The surface this nanobody covers is built from helices of the PTS lactose/cellobiose transporter subunit IIA. It combines an exposed phenylalanine, methionines and a low stretch of glycine and serine, with charged side chains around them. Nothing here comes from a binding experiment: every structure and outcome is predicted.

Target: MVEGLEMICFRIISNVGGARSSYIEAIQKAKQGDFEGARECIRAGQEMFLAGHEAHFELIQKEAQGEQVGGSMILVHAEDQLMSAEGFKIIAEEMLASYERIAELEKRLENR

Starting nanobody: QVQLQESGGGLVQAGGSLRLSCTTSGRLSRIIVFSWFRQAPGEEREFVGAISSFFDFTYYADSVKGRFTISRDNAKNTFYLQMNSLKTEDTAVYYCAAGTGKGSLEAKDYDYWGQGTQVTVSS

Numbering is sequential along each chain, with no antibody scheme. Target residues are labelled as such, and all others belong to the binder. Each mutant is built on and compared with the baseline, the best design so far, and its substitutions are kept only if it improves on that design.

## Mutant 1

What does I32V+F54H do in the binding loops CDR1 and CDR2?

Result: A predicted gain, and a new baseline. V32 trades target S14 for M48 while keeping target N15. H54 covers target G17, G18 and S21 as phenylalanine did, but its polar ring adds a hydrogen bond to the serine. R30 also switches its salt bridge from target E25 to E47. Either substitution could be responsible.

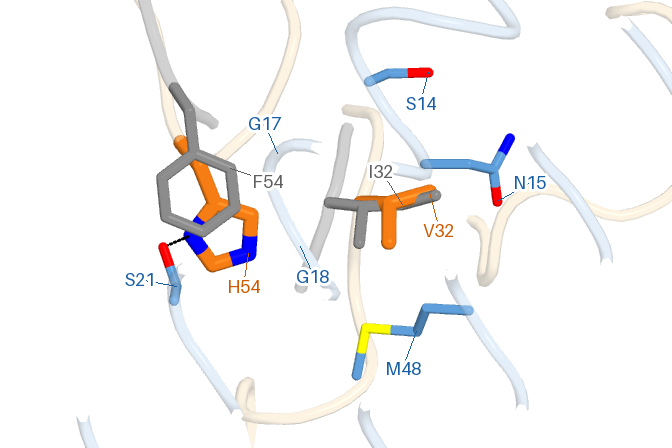
I32V and F54H near target S14, N15, S21 and M48, with old side chains gray, new ones orange and target residues blue. Here and below, any dashes link polar atoms that lie close in one sampled model; the text counts only contacts that most of the models share.

## Mutant 2

How does G103S fare in CDR3?

Result: It is a poorer predicted binder. The glycine's backbone hydrogen bond to target R11 disappears, and S52 leaves target F10. Serine may bend this version of the loop differently.

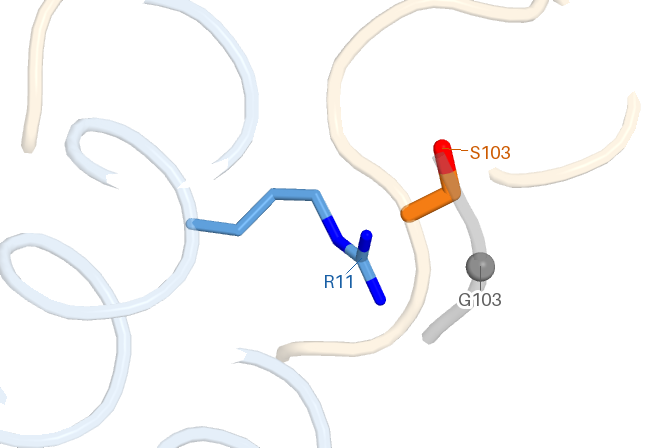
G103S beside target R11.

## Mutant 3

What about G101A+G103S+S104G, all in CDR3?

Result: Predicted binding is about level. Position 101 exchanges a backbone hydrogen bond to target N15 for contact with target M48, and K102 takes over that bond. S103 keeps the backbone bond to target R11, but G104 barely reaches that arginine. The changes may cancel.

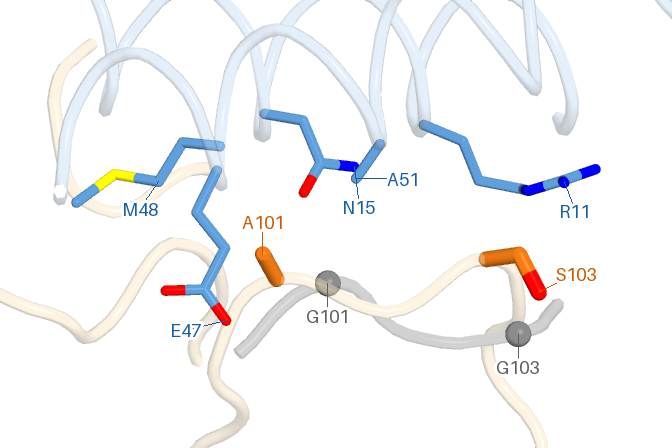
G101A and G103S with target R11, N15 and M48.

## Mutant 4

And S52A+G101A+G103S, spanning CDR2 and CDR3?

Result: This is a better predicted binder and becomes the baseline. A52 sits against target F10 and S14 as serine did, A101 swaps target N15 for M48, and S103 lets go of target R11. Small nonpolar groups plausibly suit the phenylalanine and methionine, though neither alanine is tested alone.

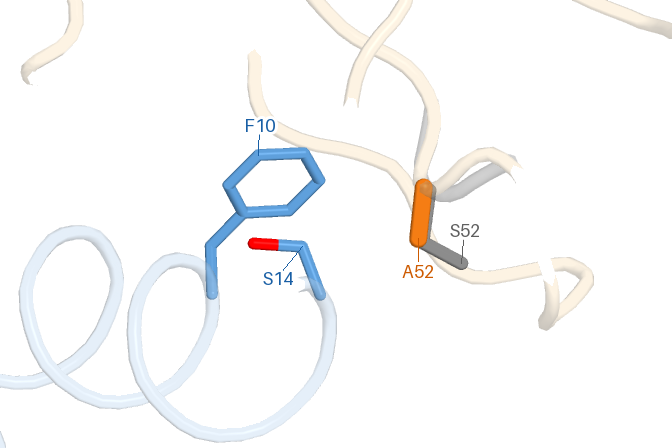
S52A beside target F10 and S14.

## Mutant 5

What follows from R30G+A52Y, in CDR1 and CDR2?

Result: A large predicted loss. In the baseline, R30 meets target A44 and E47, and A52 meets target F10 and S14. The mutant cannot be placed reliably, so crowding by tyrosine is only a plausible explanation.

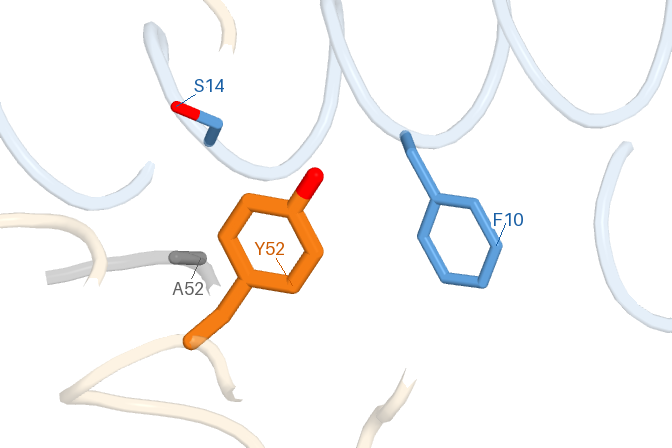
A52Y with target F10 and S14.

## Mutant 6

How does a long, charged side chain do in A101K?

Result: A predicted loss. Lysine gives up alanine's contact with target M48 and only grazes target N15 and A51, suggesting a poor fit. S103 gains contacts with target F10 and S14, while L105 leaves that phenylalanine.

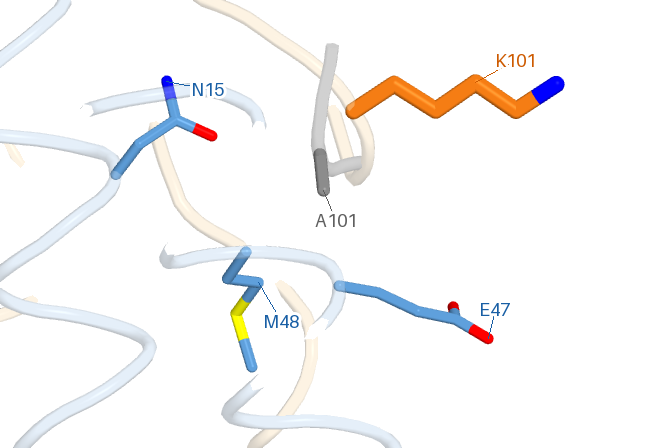
A101K near target N15, E47 and M48.

## Mutant 7

What happens when CDR3 takes A101V+S104F+L105E?

Result: The mutant is a poorer predicted binder. F104 newly covers target M7, F10 and R11, but V101 loses target M48, and E105 retains target M7 without F10. The lost nonpolar contacts may outweigh the new ones.

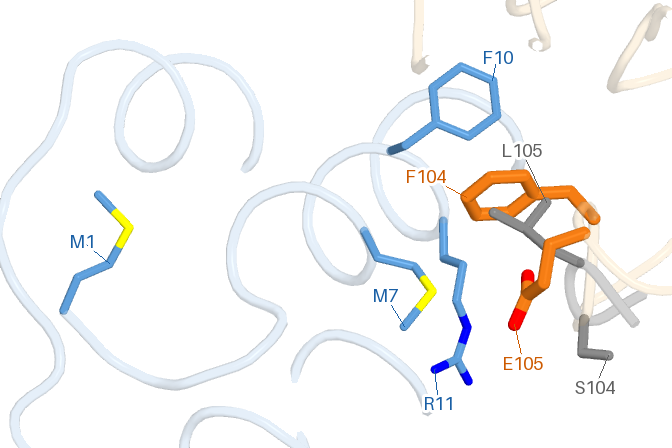
S104F and L105E with target M7, F10 and R11.

## Mutant 8

What does an aromatic ring do in V32Y?

Result: It brings a large predicted loss. Tyrosine touches target S14 instead of N15 and M48, and A101 also parts from the methionine. The ring is probably too bulky for valine's place.

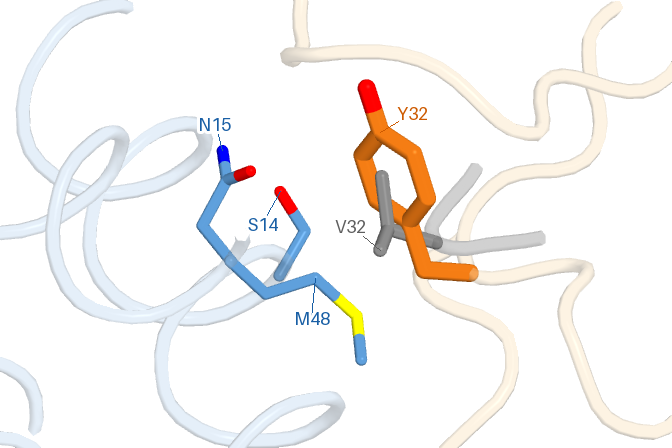
V32Y among target S14, N15 and M48.

## Mutant 9

How does A50V affect CDR2?

Result: It makes a far poorer predicted binder. Position 50 still touches target F10, but V32, A101 and L105 lose target N15, M48 and F10, respectively. The branched side chain may prop the surfaces apart.

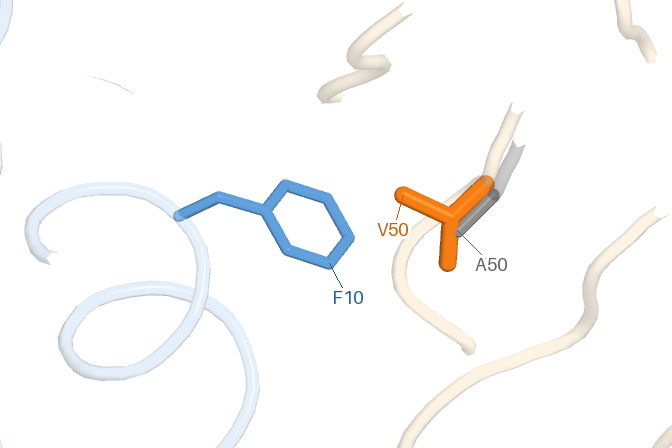
A50V beside target F10.

## Mutant 10

What about A52F on its own?

Result: The predicted loss is large. Alanine fitted against target F10 and S14, whereas phenylalanine yields no trustworthy complex. Together with mutant 5, this suggests there is no room for a ring.

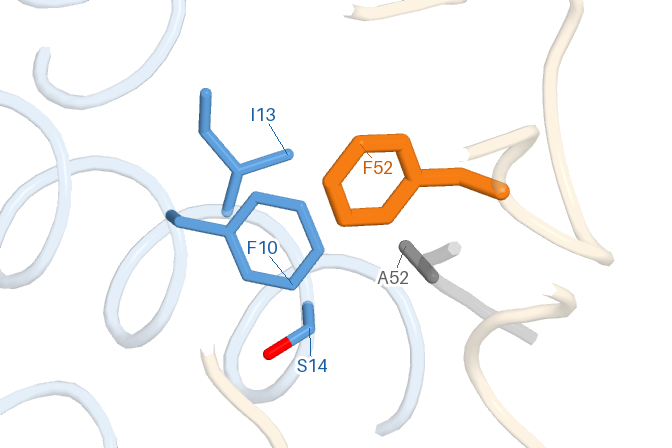
A52F with target F10, I13 and S14.

## Mutant 11

How does CDR2 respond to I51P+A52S?

Result: With a large predicted loss. The binder shifts, V33 and S52 lose target F10, and position 51 remains marginal to the interface. Earlier baselines accommodated S52, so proline's constraint on the backbone is the likelier cause.

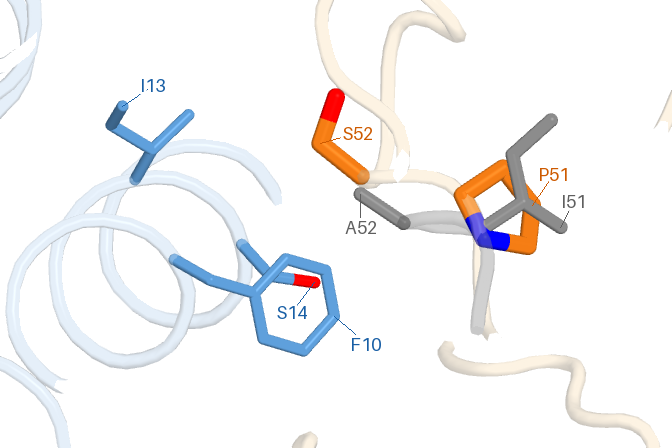
I51P and A52S near target F10, I13 and S14.

## Mutant 12

Where does R30S+I51E lead?

Result: To a poorer predicted binder. Serine loses arginine's contact with target A44 and its salt bridge to target E47, while position 51 only brushes target F10 either way. The missing charge pair may matter, but E51 could also disturb the loop.

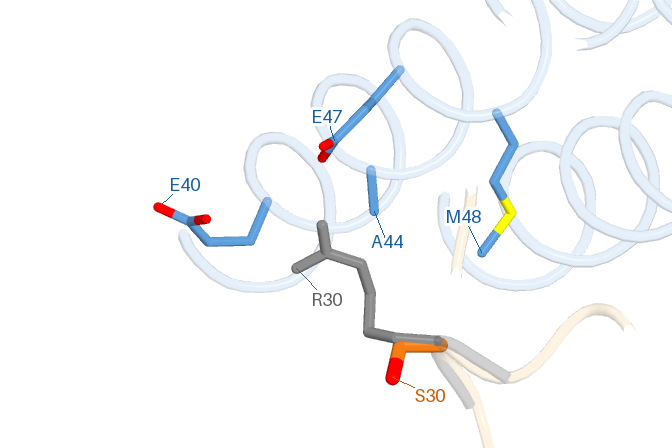
R30S with target E40, A44, E47 and M48.

## Mutant 13

What comes of A50V+H54A?

Result: A large predicted loss. A54 keeps target G17 but loses target G18 and S21, hydrogen bond included. V50 stays on target F10 as L105 leaves it. A50V was already very costly alone, so the share due to H54A is unclear.

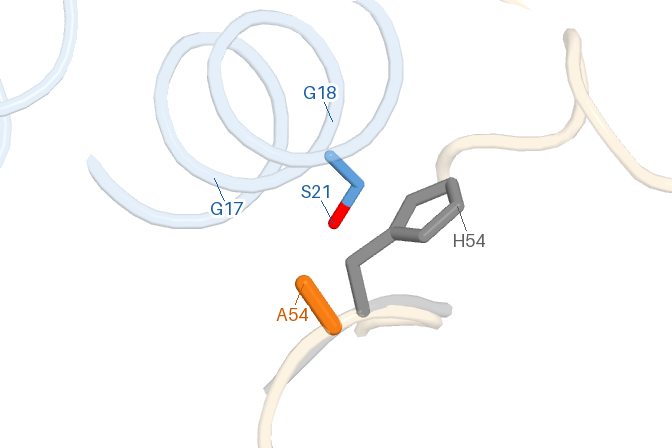
H54A beside target G17, G18 and S21.

## Mutant 14

How does F55M+S104F fare across CDR2 and CDR3?

Result: Predicted binding is essentially unchanged. M55 adds target H77 and Q81 to the existing contact with target I13, and F104 covers target M7, F10 and R11. However, A101 loses target M48 and L105 loses target F10, possibly offsetting those additions.

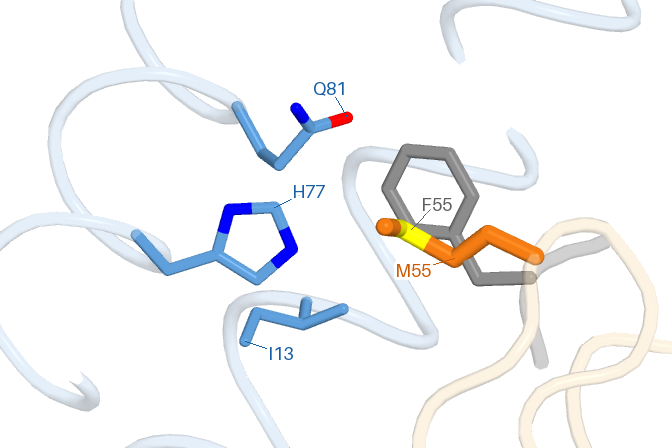
F55M with target I13, H77 and Q81.

## Mutant 15

What do the hydrophobic substitutions R30F+A101I+E106M do?

Result: They give a predicted loss. F30 lies against target A44 and M48 but cannot form a salt bridge. I101 moves from target M48 to E47, an unlikely partner for a nonpolar group. Position 106 has no lasting contact before or after.

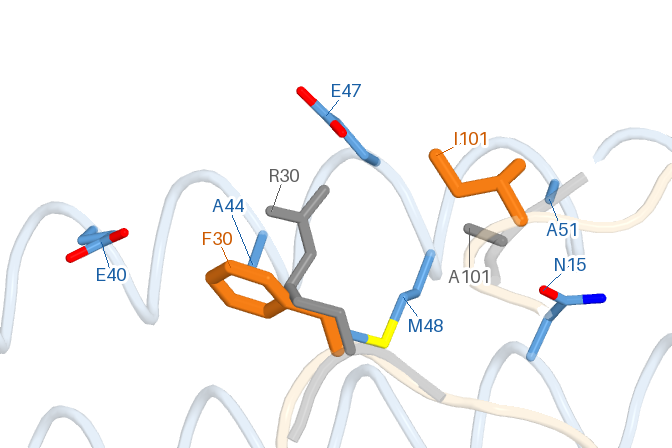
R30F and A101I near target A44, E47 and M48.

## Mutant 16

What is the effect of R30D+L105I?

Result: This is a poorer predicted binder. D30 loses target A44 and E47, perhaps repelled by the acidic patch. I105 keeps target M7 but misses target F10, which leucine reached. Both could contribute.

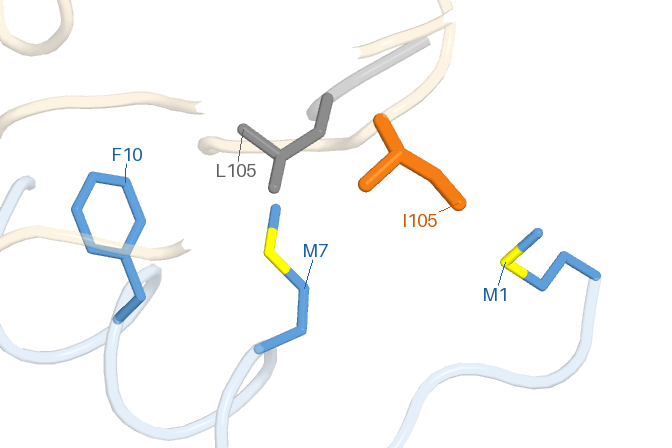
L105I beside target M7 and F10.

## Mutant 17

How does the more polar pair V32T+H54E compare?

Result: It comes out as a predicted loss. T32 retains target N15 and M48, and the binder's E54 still hydrogen-bonds to target S21, losing only target G18. Such similar contacts do little to explain the outcome.

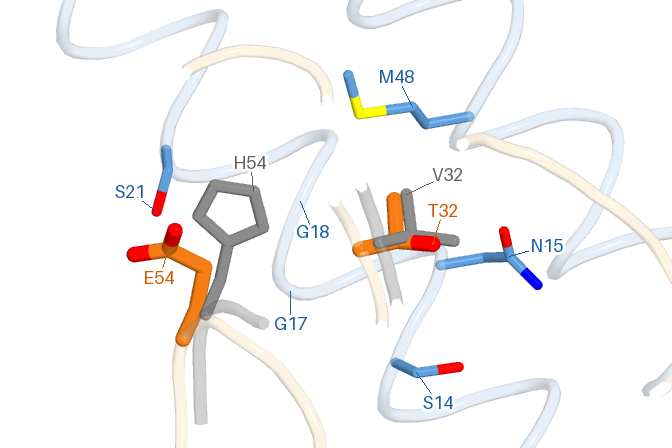
V32T and H54E with target N15, G18, S21 and M48.

## Mutant 18

What about R30Y+A101I?

Result: A predicted loss follows. Y30 keeps target A44 without the salt bridge, and I101 again trades target M48 for E47. The pattern echoes mutant 15, and again the effects cannot be separated.

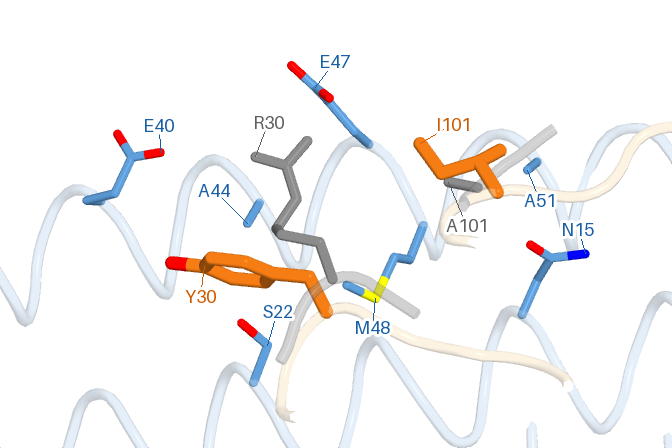
R30Y and A101I near target A44, E47 and M48.

## Mutant 19

What happens when F55E puts an acid in CDR2?

Result: A predicted gain, and the substitution is kept. Phenylalanine rested on target I13, whereas glutamate lies against target H77 and hydrogen-bonds to it. A polar partner for that histidine appears to suit this spot.

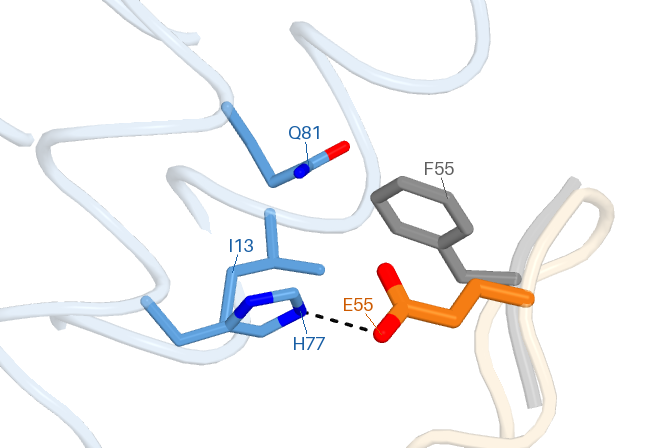
F55E with target I13, H77 and Q81.

## What the target wants

The best design is mutant 19, a far better predicted binder than the start, carrying I32V+S52A+F54H+F55E+G101A+G103S.

Final nanobody: QVQLQESGGGLVQAGGSLRLSCTTSGRLSRIVVFSWFRQAPGEEREFVGAIASHEDFTYYADSVKGRFTISRDNAKNTFYLQMNSLKTEDTAVYYCAAGTAKSSLEAKDYDYWGQGTQVTVSS

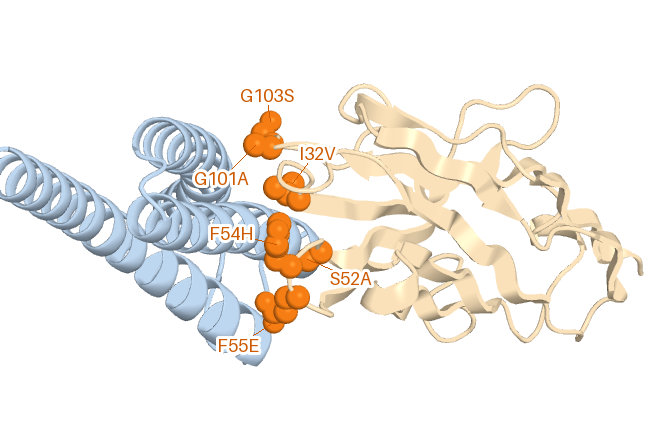
The final complex, with the target pale blue, the binder pale orange and side chains that differ from the start as orange spheres.

The predictions favor a close nonpolar fit around target F10, supplied by V33, A50, A52, F57, Y59 and L105, with positions 50 and 52 kept small. They also favor compact V32 and A101 against target M48.

Around that core, they favor polar partners: histidine at 54 over target G17, G18 and S21, and glutamate at 55 for target H77. K65 pairs with target E6, and R30 with a nearby glutamate, target E40 in the final model. Arginine looks preferable at 30, although it is never replaced alone.

The models argue against rings at 32 or 52, valine at 50, larger side chains at 101 and probably proline at 51. Extra contacts elsewhere bring no predicted gain in the mutants that pull A101 off target M48 and L105 off target F10.